The nanobody covered a mostly helical surface on a histidine kinase from Cytophagales, in a sequence that may represent just one domain of the protein. Parts of several helices and their neighbouring loops made up the site, mixing hydrophobic side chains with acidic and polar ones.

Target sequence: MVDVLYVEDNPNDADIFSRLIRKLNRPITYTVISSGSEAIEYLTGKGRYEQQRTVLPKLVLMDLNLDGVSGFDVVEQARALERTRHIPIVAFSTSDNPNDIKSAYDAGINAYVVKPGSYQETGDVLEKLCDFWLGNNTRTDYK

Starting nanobody: EVQLVESGGGLVQAGGSLRLSCVASGIDVSRYGFAWYRQPPGNERDWVATIGLRRTKYADSVKGRFTVSRDNAKNTLYLQMNSLEPEDTATYYCWDLYDTIWGQGTLVTVSS

A model of the two together, with the target as the first chain:
Amino acid sequence: MVDVLYVEDNPNDADIFSRLIRKLNRPITYTVISSGSEAIEYLTGKGRYEQQRTVLPKLVLMDLNLDGVSGFDVVEQARALERTRHIPIVAFSTSDNPNDIKSAYDAGINAYVVKPGSYQETGDVLEKLCDFWLGNNTRTDYK
Amino acid sequence: EVQLVESGGGLVQAGGSLRLSCVASGIDVSRYGFAWYRQPPGNERDWVATIGLRRTKYADSVKGRFTVSRDNAKNTLYLQMNSLEPEDTATYYCWDLYDTIWGQGTLVTVSS
Repeated sequence: MVDVLYVEDNPNDADIFSRLIRKLNRPITYTVISSGSEAIEYLTGKGRYEQQRTVLPKLVLMDLNLDGVSGFDVVEQARALERTRHIPIVAFSTSDNPNDIKSAYDAGINAYVVKPGSYQETGDVLEKLCDFWLGNNTRTDYK
Repeated sequence: EVQLVESGGGLVQAGGSLRLSCVASGIDVSRYGFAWYRQPPGNERDWVATIGLRRTKYADSVKGRFTVSRDNAKNTLYLQMNSLEPEDTATYYCWDLYDTIWGQGTLVTVSS
């Protein structure tokens, strides 16, 4: 079971996420993927994941600014697929540019969160995101 | 079944231009995102460009020189490559974001 899929190509941000998730007072399972093309393969269960049993995440946390295939493209592909159309996707980006925010919502994200500037603030935000999207949010049970 | 067939590669001198084609069957190029990758001799595949539903993005190494486009009537994707450099020598592949499949590739050789 995967609670959170974090798509992030910066290894420092991925490490920060991993440390903060482990510090929460609840067991949250997660997978970190470092490229948009791999994220698409994971979500579709194809390509490098064709011979694995990938479990759809309860929440996707998406850095939109990926090298290669962008987070915007991943979001658009996820919304086009029946299997993944309804998965909660939250953009988690350093960009506060209004054009990026608008483009992300046009692509089909559920929420946009600008990455905080400090470790402590990031921990607070991640706890709130997990509490709402994994706890309070009602999900579809698509298999 | 989805199939992608690249063509248009060849030998060209530095500073020259080529247009690569990717003819798709079994998928509508107007509805899905596609990407171009290249594999230099003896190296791993590198991302070149993405033509998404709403956005086009290029690798820094090709920005300003390469352009991706689609021709919906021919169900074909193009990669227009201008101001070619020897470092652009590679086998070029198109990749279907939806089905995550690759074409067979087309070889581009840029001589100095």

Residues are numbered sequentially along each chain, without an antibody numbering scheme. All structures and effects on binding described here are a prediction model's presumably reasonable estimates, and none was measured.

At the start, the binder's CDR3 lay across target Ser37, Ile40, Glu41, Lys46, Asp73, Gln77 and Leu81. CDR2 reached target Leu66, Phe72, Glu76 and Asp106, while framework Trp47 rested against target Gly68. Each round altered the working design, the best one up to that point.

## Round 1: Leu53Ile

Leu53Ile, in CDR2, was predicted to be tolerated, with no real change in binding. Both isomers lay against target Glu76, suggesting that this contact cared little where the side chain branched. The working design kept Leu53.

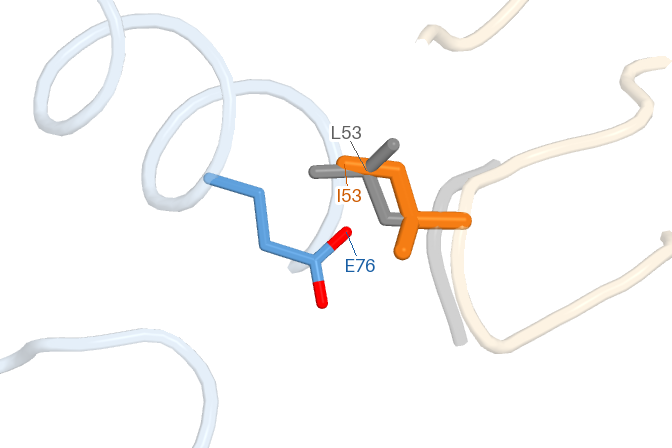
Leu53Ile beside target Glu76, with the old side chain in gray, the new one in orange and target residues in blue. Here and below, any dashes link polar atoms that lie close in one sampled model; the text goes by what most predictions agree on, which may be fewer bonds.

## Round 2: Leu97Met and Thr100Ile

Together, the CDR3 mutations Leu97Met and Thr100Ile left predicted binding about the same. Met97 kept the leucine's contacts with target Ile40 and Gln77 but traded Asp73 for Val69. Ile100 stayed on target Glu41 and exchanged Ile40 for Lys46, while binder Arg55 gained a hydrogen bond to target Ser103. Gains and losses may have cancelled, and neither mutation was kept.

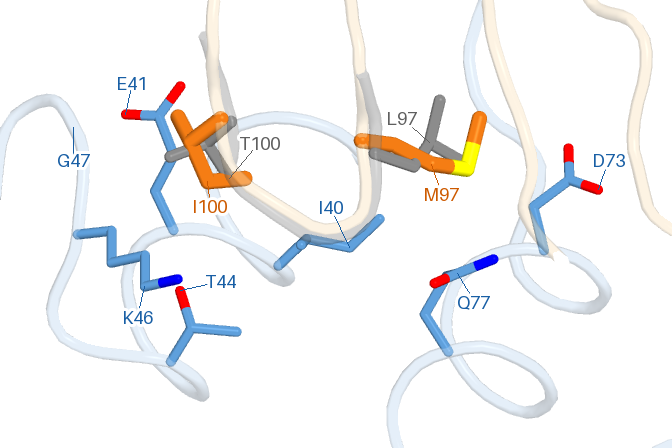
Leu97Met and Thr100Ile with target Ile40, Glu41, Thr44, Lys46, Gly47, Asp73 and Gln77.

## Round 3: Leu97Phe

Leu97Phe was predicted to be highly advantageous. The ring retained target Ile40, Asp73 and Gln77 and added Val69, spanning everything that leucine and methionine had each partly covered. A broad, rigid side chain probably filled this patch better.

Elsewhere, the binder's Gly33 backbone gained a hydrogen bond to target Gln77, its Arg54 packed against target Glu76, and its Lys57 bonded to the backbone of target Gly68. Phe97 entered the working design.

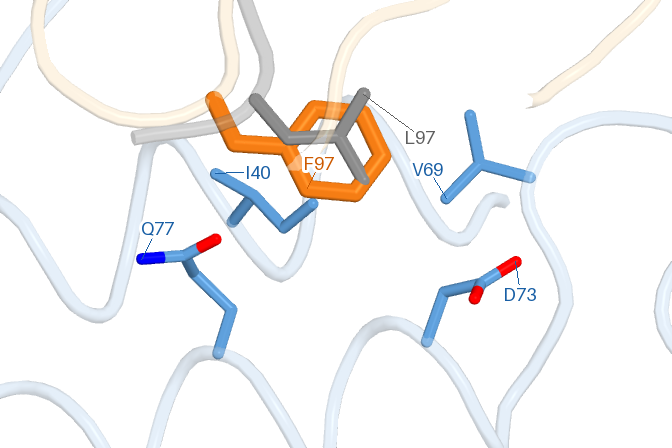
Leu97Phe among target Ile40, Val69, Asp73 and Gln77.

## Round 4: Tyr32Leu

With Tyr32Leu in CDR1, the nanobody was predicted to bind worse. The tyrosine had leaned on target Gln77 and Leu81, whereas leucine only grazed Gln77, apparently lacking the ring's reach. The bond from binder Lys57 to target Gly68 also disappeared. Tyr32 stayed.

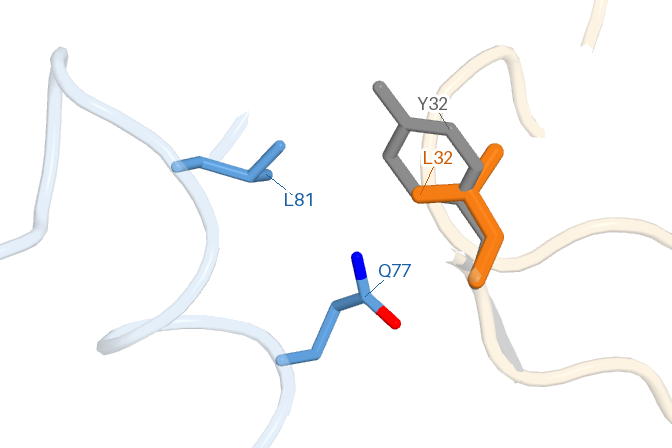
Tyr32Leu near target Gln77 and Leu81.

## Round 5: Tyr32Ser and Arg54His

Combining Tyr32Ser with Arg54His in CDR2 was predicted to be severely damaging. Ser32 made no lasting contact with the target. Arg54 had held target Glu76 through packing, a salt bridge and a backbone hydrogen bond, but the shorter, largely neutral histidine scarcely reached it. Binder Thr50 replaced Lys57 in bonding to the backbone of target Gly68. With two contacts weakened at once, the loss could not be assigned to either mutation, and both were dropped.

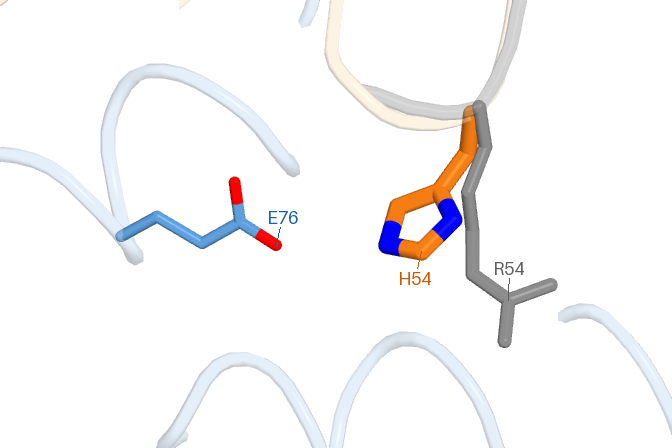
Arg54His beside target Glu76, with the old binder laid onto the new pose.

## Round 6: Gly52Pro

Gly52Pro, in CDR2, gave a variant predicted to bind far worse. The glycine had only brushed target Asp73, but with proline the complex could not be modelled with confidence. Proline adds bulk and restricts the backbone, and either could have disturbed a loop so close to the target. Gly52 was retained.

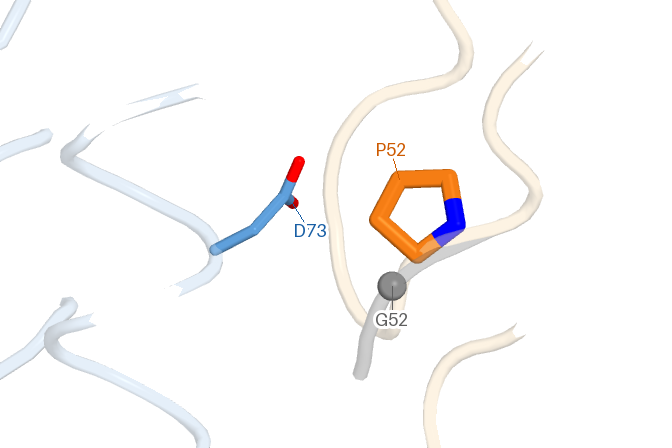
Gly52Pro near target Asp73.

## Round 7: Gly33Leu and Gly52Tyr

The prediction for Gly33Leu in CDR1 together with Gly52Tyr was also heavily damaging. No reliable binding arrangement emerged, so there were no new contacts to interpret. Binder Gly33 had bonded to target Gln77 through its backbone, and Gly52 had sat near target Asp73. Large side chains may have crowded these close approaches, though either mutation could have been responsible. Both glycines remained.

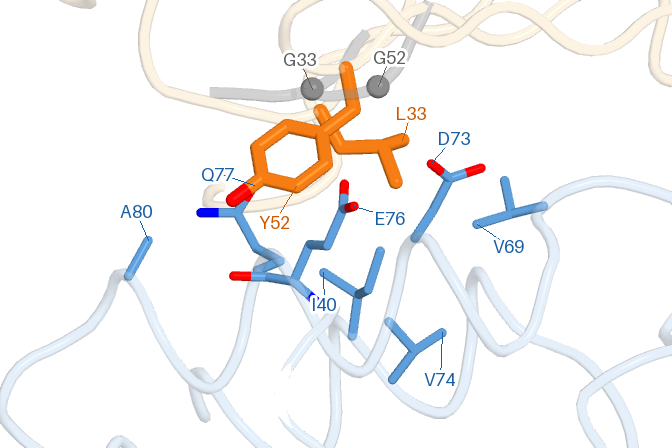
Gly33Leu and Gly52Tyr, with the variant laid onto the earlier design's pose, beside target Ile40, Val69, Asp73, Val74, Glu76, Gln77 and Ala80.

## Round 8: Asp99Glu

Asp99Glu, in CDR3, was predicted to be advantageous. Both acids formed a salt bridge with target Lys46, so the contacts alone did not explain the gain. Glutamate's extra methylene may have let the charges meet with less strain. The working design now carried Phe97 and Glu99.

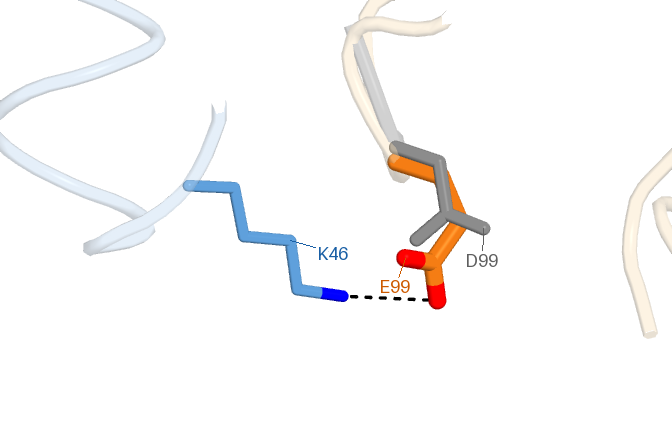
Asp99Glu beside target Lys46.

## Round 9: Tyr32Ser

On its own, Tyr32Ser was predicted to be damaging. Like leucine before it, serine lost target Leu81 and kept only a faint contact with Gln77, and binder Lys57 again let go of target Gly68. In this setting, the ring seemed to supply packing that neither smaller residue could replace. The mutation was not adopted.

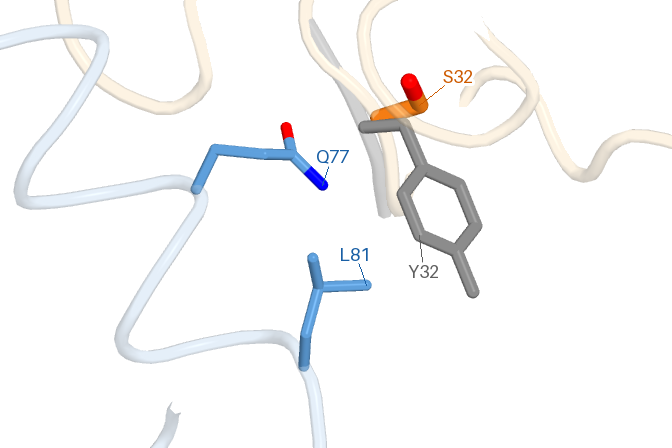
Tyr32Ser near target Gln77 and Leu81.

## Round 10: Thr56Ile and Glu99Asp

A variant with Thr56Ile in CDR2 and the reversion Glu99Asp was predicted to bind worse. Neither residue at binder position 56 touched the target consistently, and Asp99 still paired with target Lys46. Undoing the gain of round 8 was the simplest explanation, although an indirect effect of Ile56 could not be excluded. The working design was unchanged.

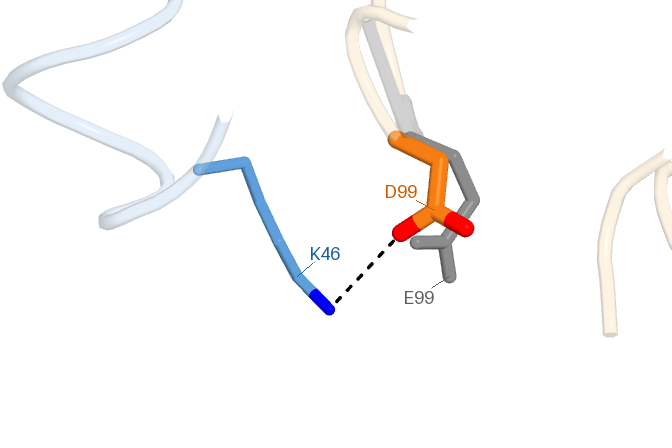
Glu99Asp beside target Lys46.

## Round 11: Arg54His

Arg54His alone was predicted to be tolerated, binding about as well as the working design. Histidine gave up the salt bridge to target Glu76 and the contact with Asp106, but still packed against Glu76 and hydrogen-bonded to it. Binder Arg55 also settled against target Asp73. A positive charge at position 54 thus appeared dispensable, provided Glu76 stayed engaged, as it scarcely had in round 5. Arg54 was kept.

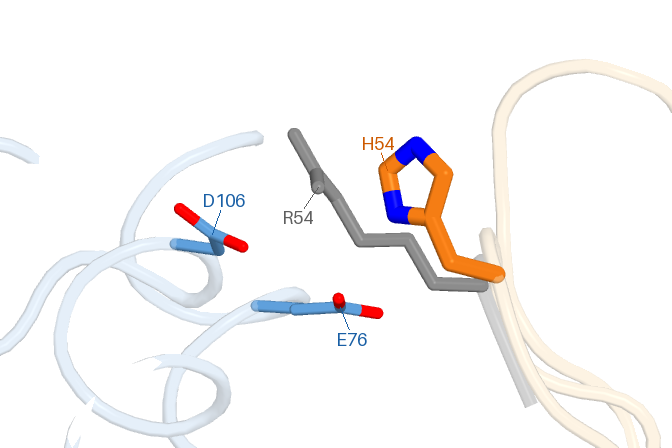
Arg54His with target Glu76 and Asp106.

## Round 12: Tyr32Leu and Thr50Asn

Pairing Tyr32Leu with Thr50Asn in CDR2 was predicted to make binding much worse. Leu32 again lost target Leu81 and hardly met Gln77. Asn50 packed against target Val69 and hydrogen-bonded to Asp73, both of which threonine had only skimmed. The drop exceeded that for Leu32 in round 4, hinting at a cost of burying the polar amide, but Asn50 was not tested alone and the background had changed. Neither mutation was carried forward.

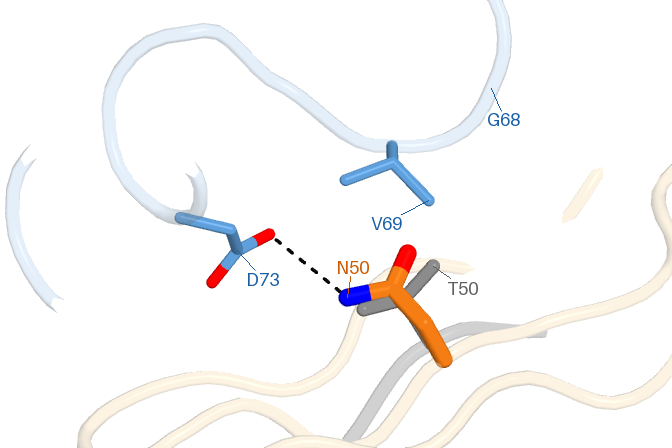
Thr50Asn with target Gly68, Val69 and Asp73.

## Round 13: Tyr32Ser and Tyr98Val

With Tyr32Ser and the CDR3 mutation Tyr98Val, the nanobody was predicted to bind better. Ser32 made only slight contact with target Gln77, while Val98 preserved the packing on target Leu81. Gln77 gained a hydrogen bond from the backbone of binder Arg31 and packing from binder Leu53, although binder Arg54 lost its backbone bond to target Glu76.

Ser32 alone had been damaging in the same working design, so Val98 made the difference in its presence. Whether valine would help beside Tyr32 was untested. Both tyrosines had touched target Leu81, and shrinking them together perhaps let the loops settle around Gln77. Both mutations joined the working design.

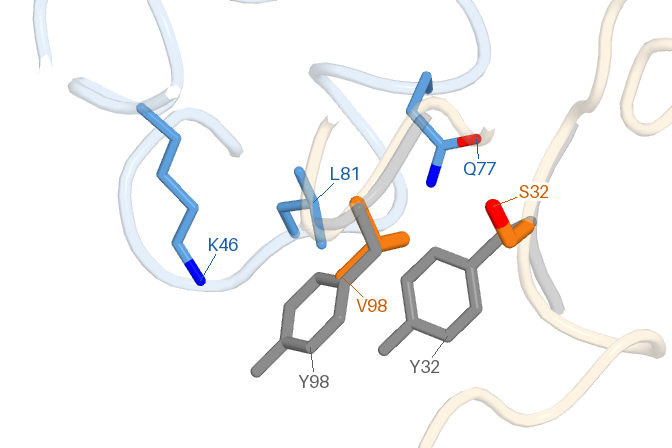
Tyr32Ser and Tyr98Val with target Lys46, Gln77 and Leu81.

## Round 14: Thr100Leu

Thr100Leu was predicted to be strongly damaging. By now, the threonine packed against target Glu41 and Lys46 and hydrogen-bonded to the backbone of Gly47. Leucine lost that bond and shifted from Glu41 to target Ile40 and Thr44, while binder Arg31 lost its bond to target Gln77. Isoleucine, which also lacks a hydroxyl, had been tolerated alongside Met97 before the Gly47 bond appeared. The cost may therefore have reflected the newer bond, the loss of branching next to the backbone, or both. Thr100 stayed.

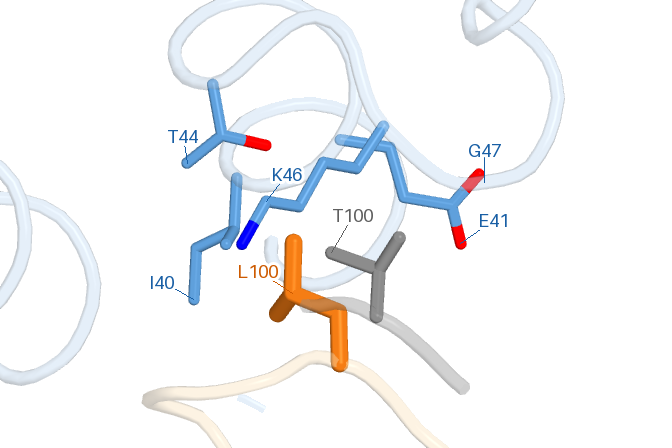
Thr100Leu among target Ile40, Glu41, Thr44, Lys46 and Gly47.

## Round 15: Ser32Gly

Predicted binding worsened with Ser32Gly. Both residues only grazed target Gln77, and the losses lay elsewhere: binder Arg31 and Leu53 released Gln77, and binder Arg54 lost its hydrogen bond to the backbone of target Asp106. Glycine may have loosened CDR1 enough to unsettle its neighbours. The working design retained Ser32.

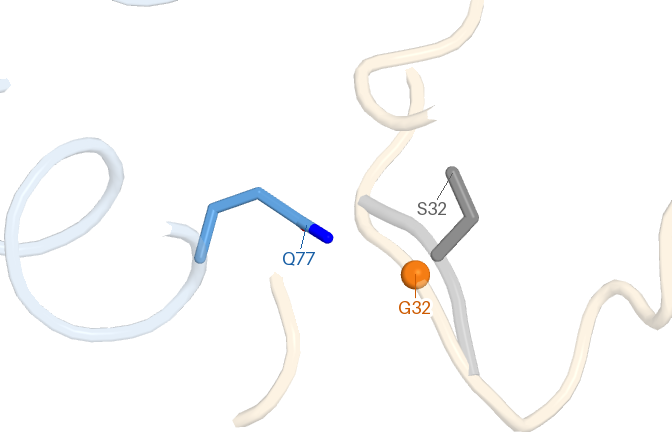
Ser32Gly near target Gln77.

## Round 16: Thr50Ile

Thr50Ile was predicted to be tolerated, with essentially no effect on binding. Isoleucine turned light contacts with target Gly68 and Val69 into packing and drew away from Asp73, while binder Trp47 gained packing and a hydrogen bond with target Asp67. The contacts did not reveal why these additions brought no benefit. Thr50 remained.

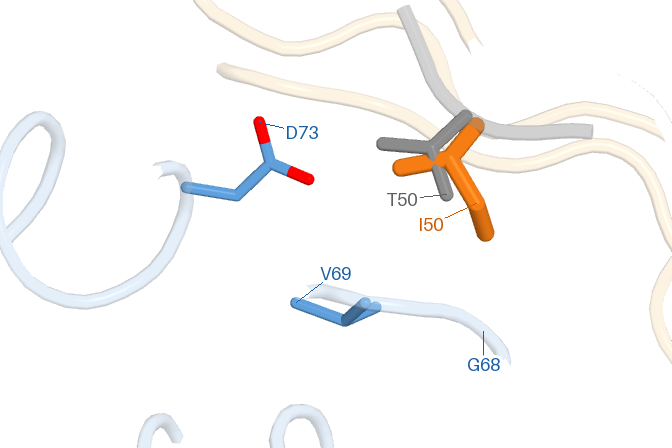
Thr50Ile with target Gly68, Val69 and Asp73.

## The resulting design

The best design came from round 13 and carried Tyr32Ser, Leu97Phe, Tyr98Val and Asp99Glu. It was predicted to bind far better than the starting nanobody, with a confidently modelled interface.

Final nanobody: EVQLVESGGGLVQAGGSLRLSCVASGIDVSRSGFAWYRQPPGNERDWVATIGLRRTKYADSVKGRFTVSRDNAKNTLYLQMNSLEPEDTATYYCWDFVETIWGQGTLVTVSS

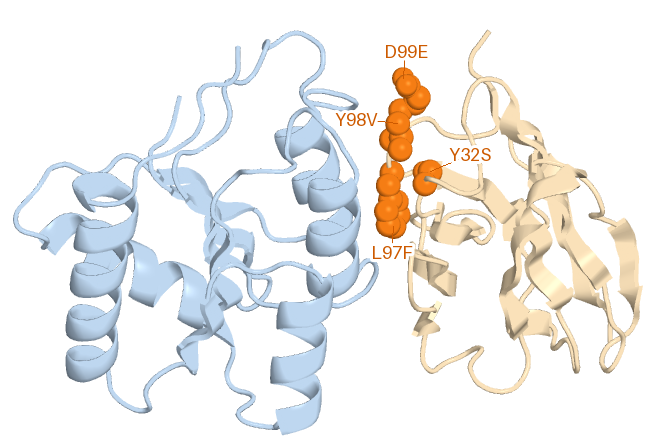
The whole final complex, with the target in pale blue, the binder in pale orange and side chains that differ from the start as orange spheres.

## What this target wants from a binder

Above all, the predictions favored an aromatic ring at binder position 97, spanning target Ile40, Val69, Asp73 and Gln77. They preferred glutamate to aspartate at 99 for target Lys46, and threonine to leucine at 100 beside target Glu41 and Gly47. Valine at 98 suited target Leu81 when paired with serine at 32, an arrangement in which the backbones of binder Arg31 and Gly33 both bonded to target Gln77.

Binder position 54 appeared to need a side chain able to engage target Glu76, with arginine or histidine serving, while 50 and 53 accepted isoleucine without gain. Binder Trp95 on target Ser37, Ile40 and Glu41, Trp47 on Gly68, Arg55 on Phe72 and Lys57 on Leu66 completed the interface but were never varied.

The predictions argued against proline at binder position 52, bulky residues at 33 and 52 together, glycine at 32, and shrinking Tyr32 while Tyr98 remained. They favored close fit and compatible neighbours over simply adding contacts.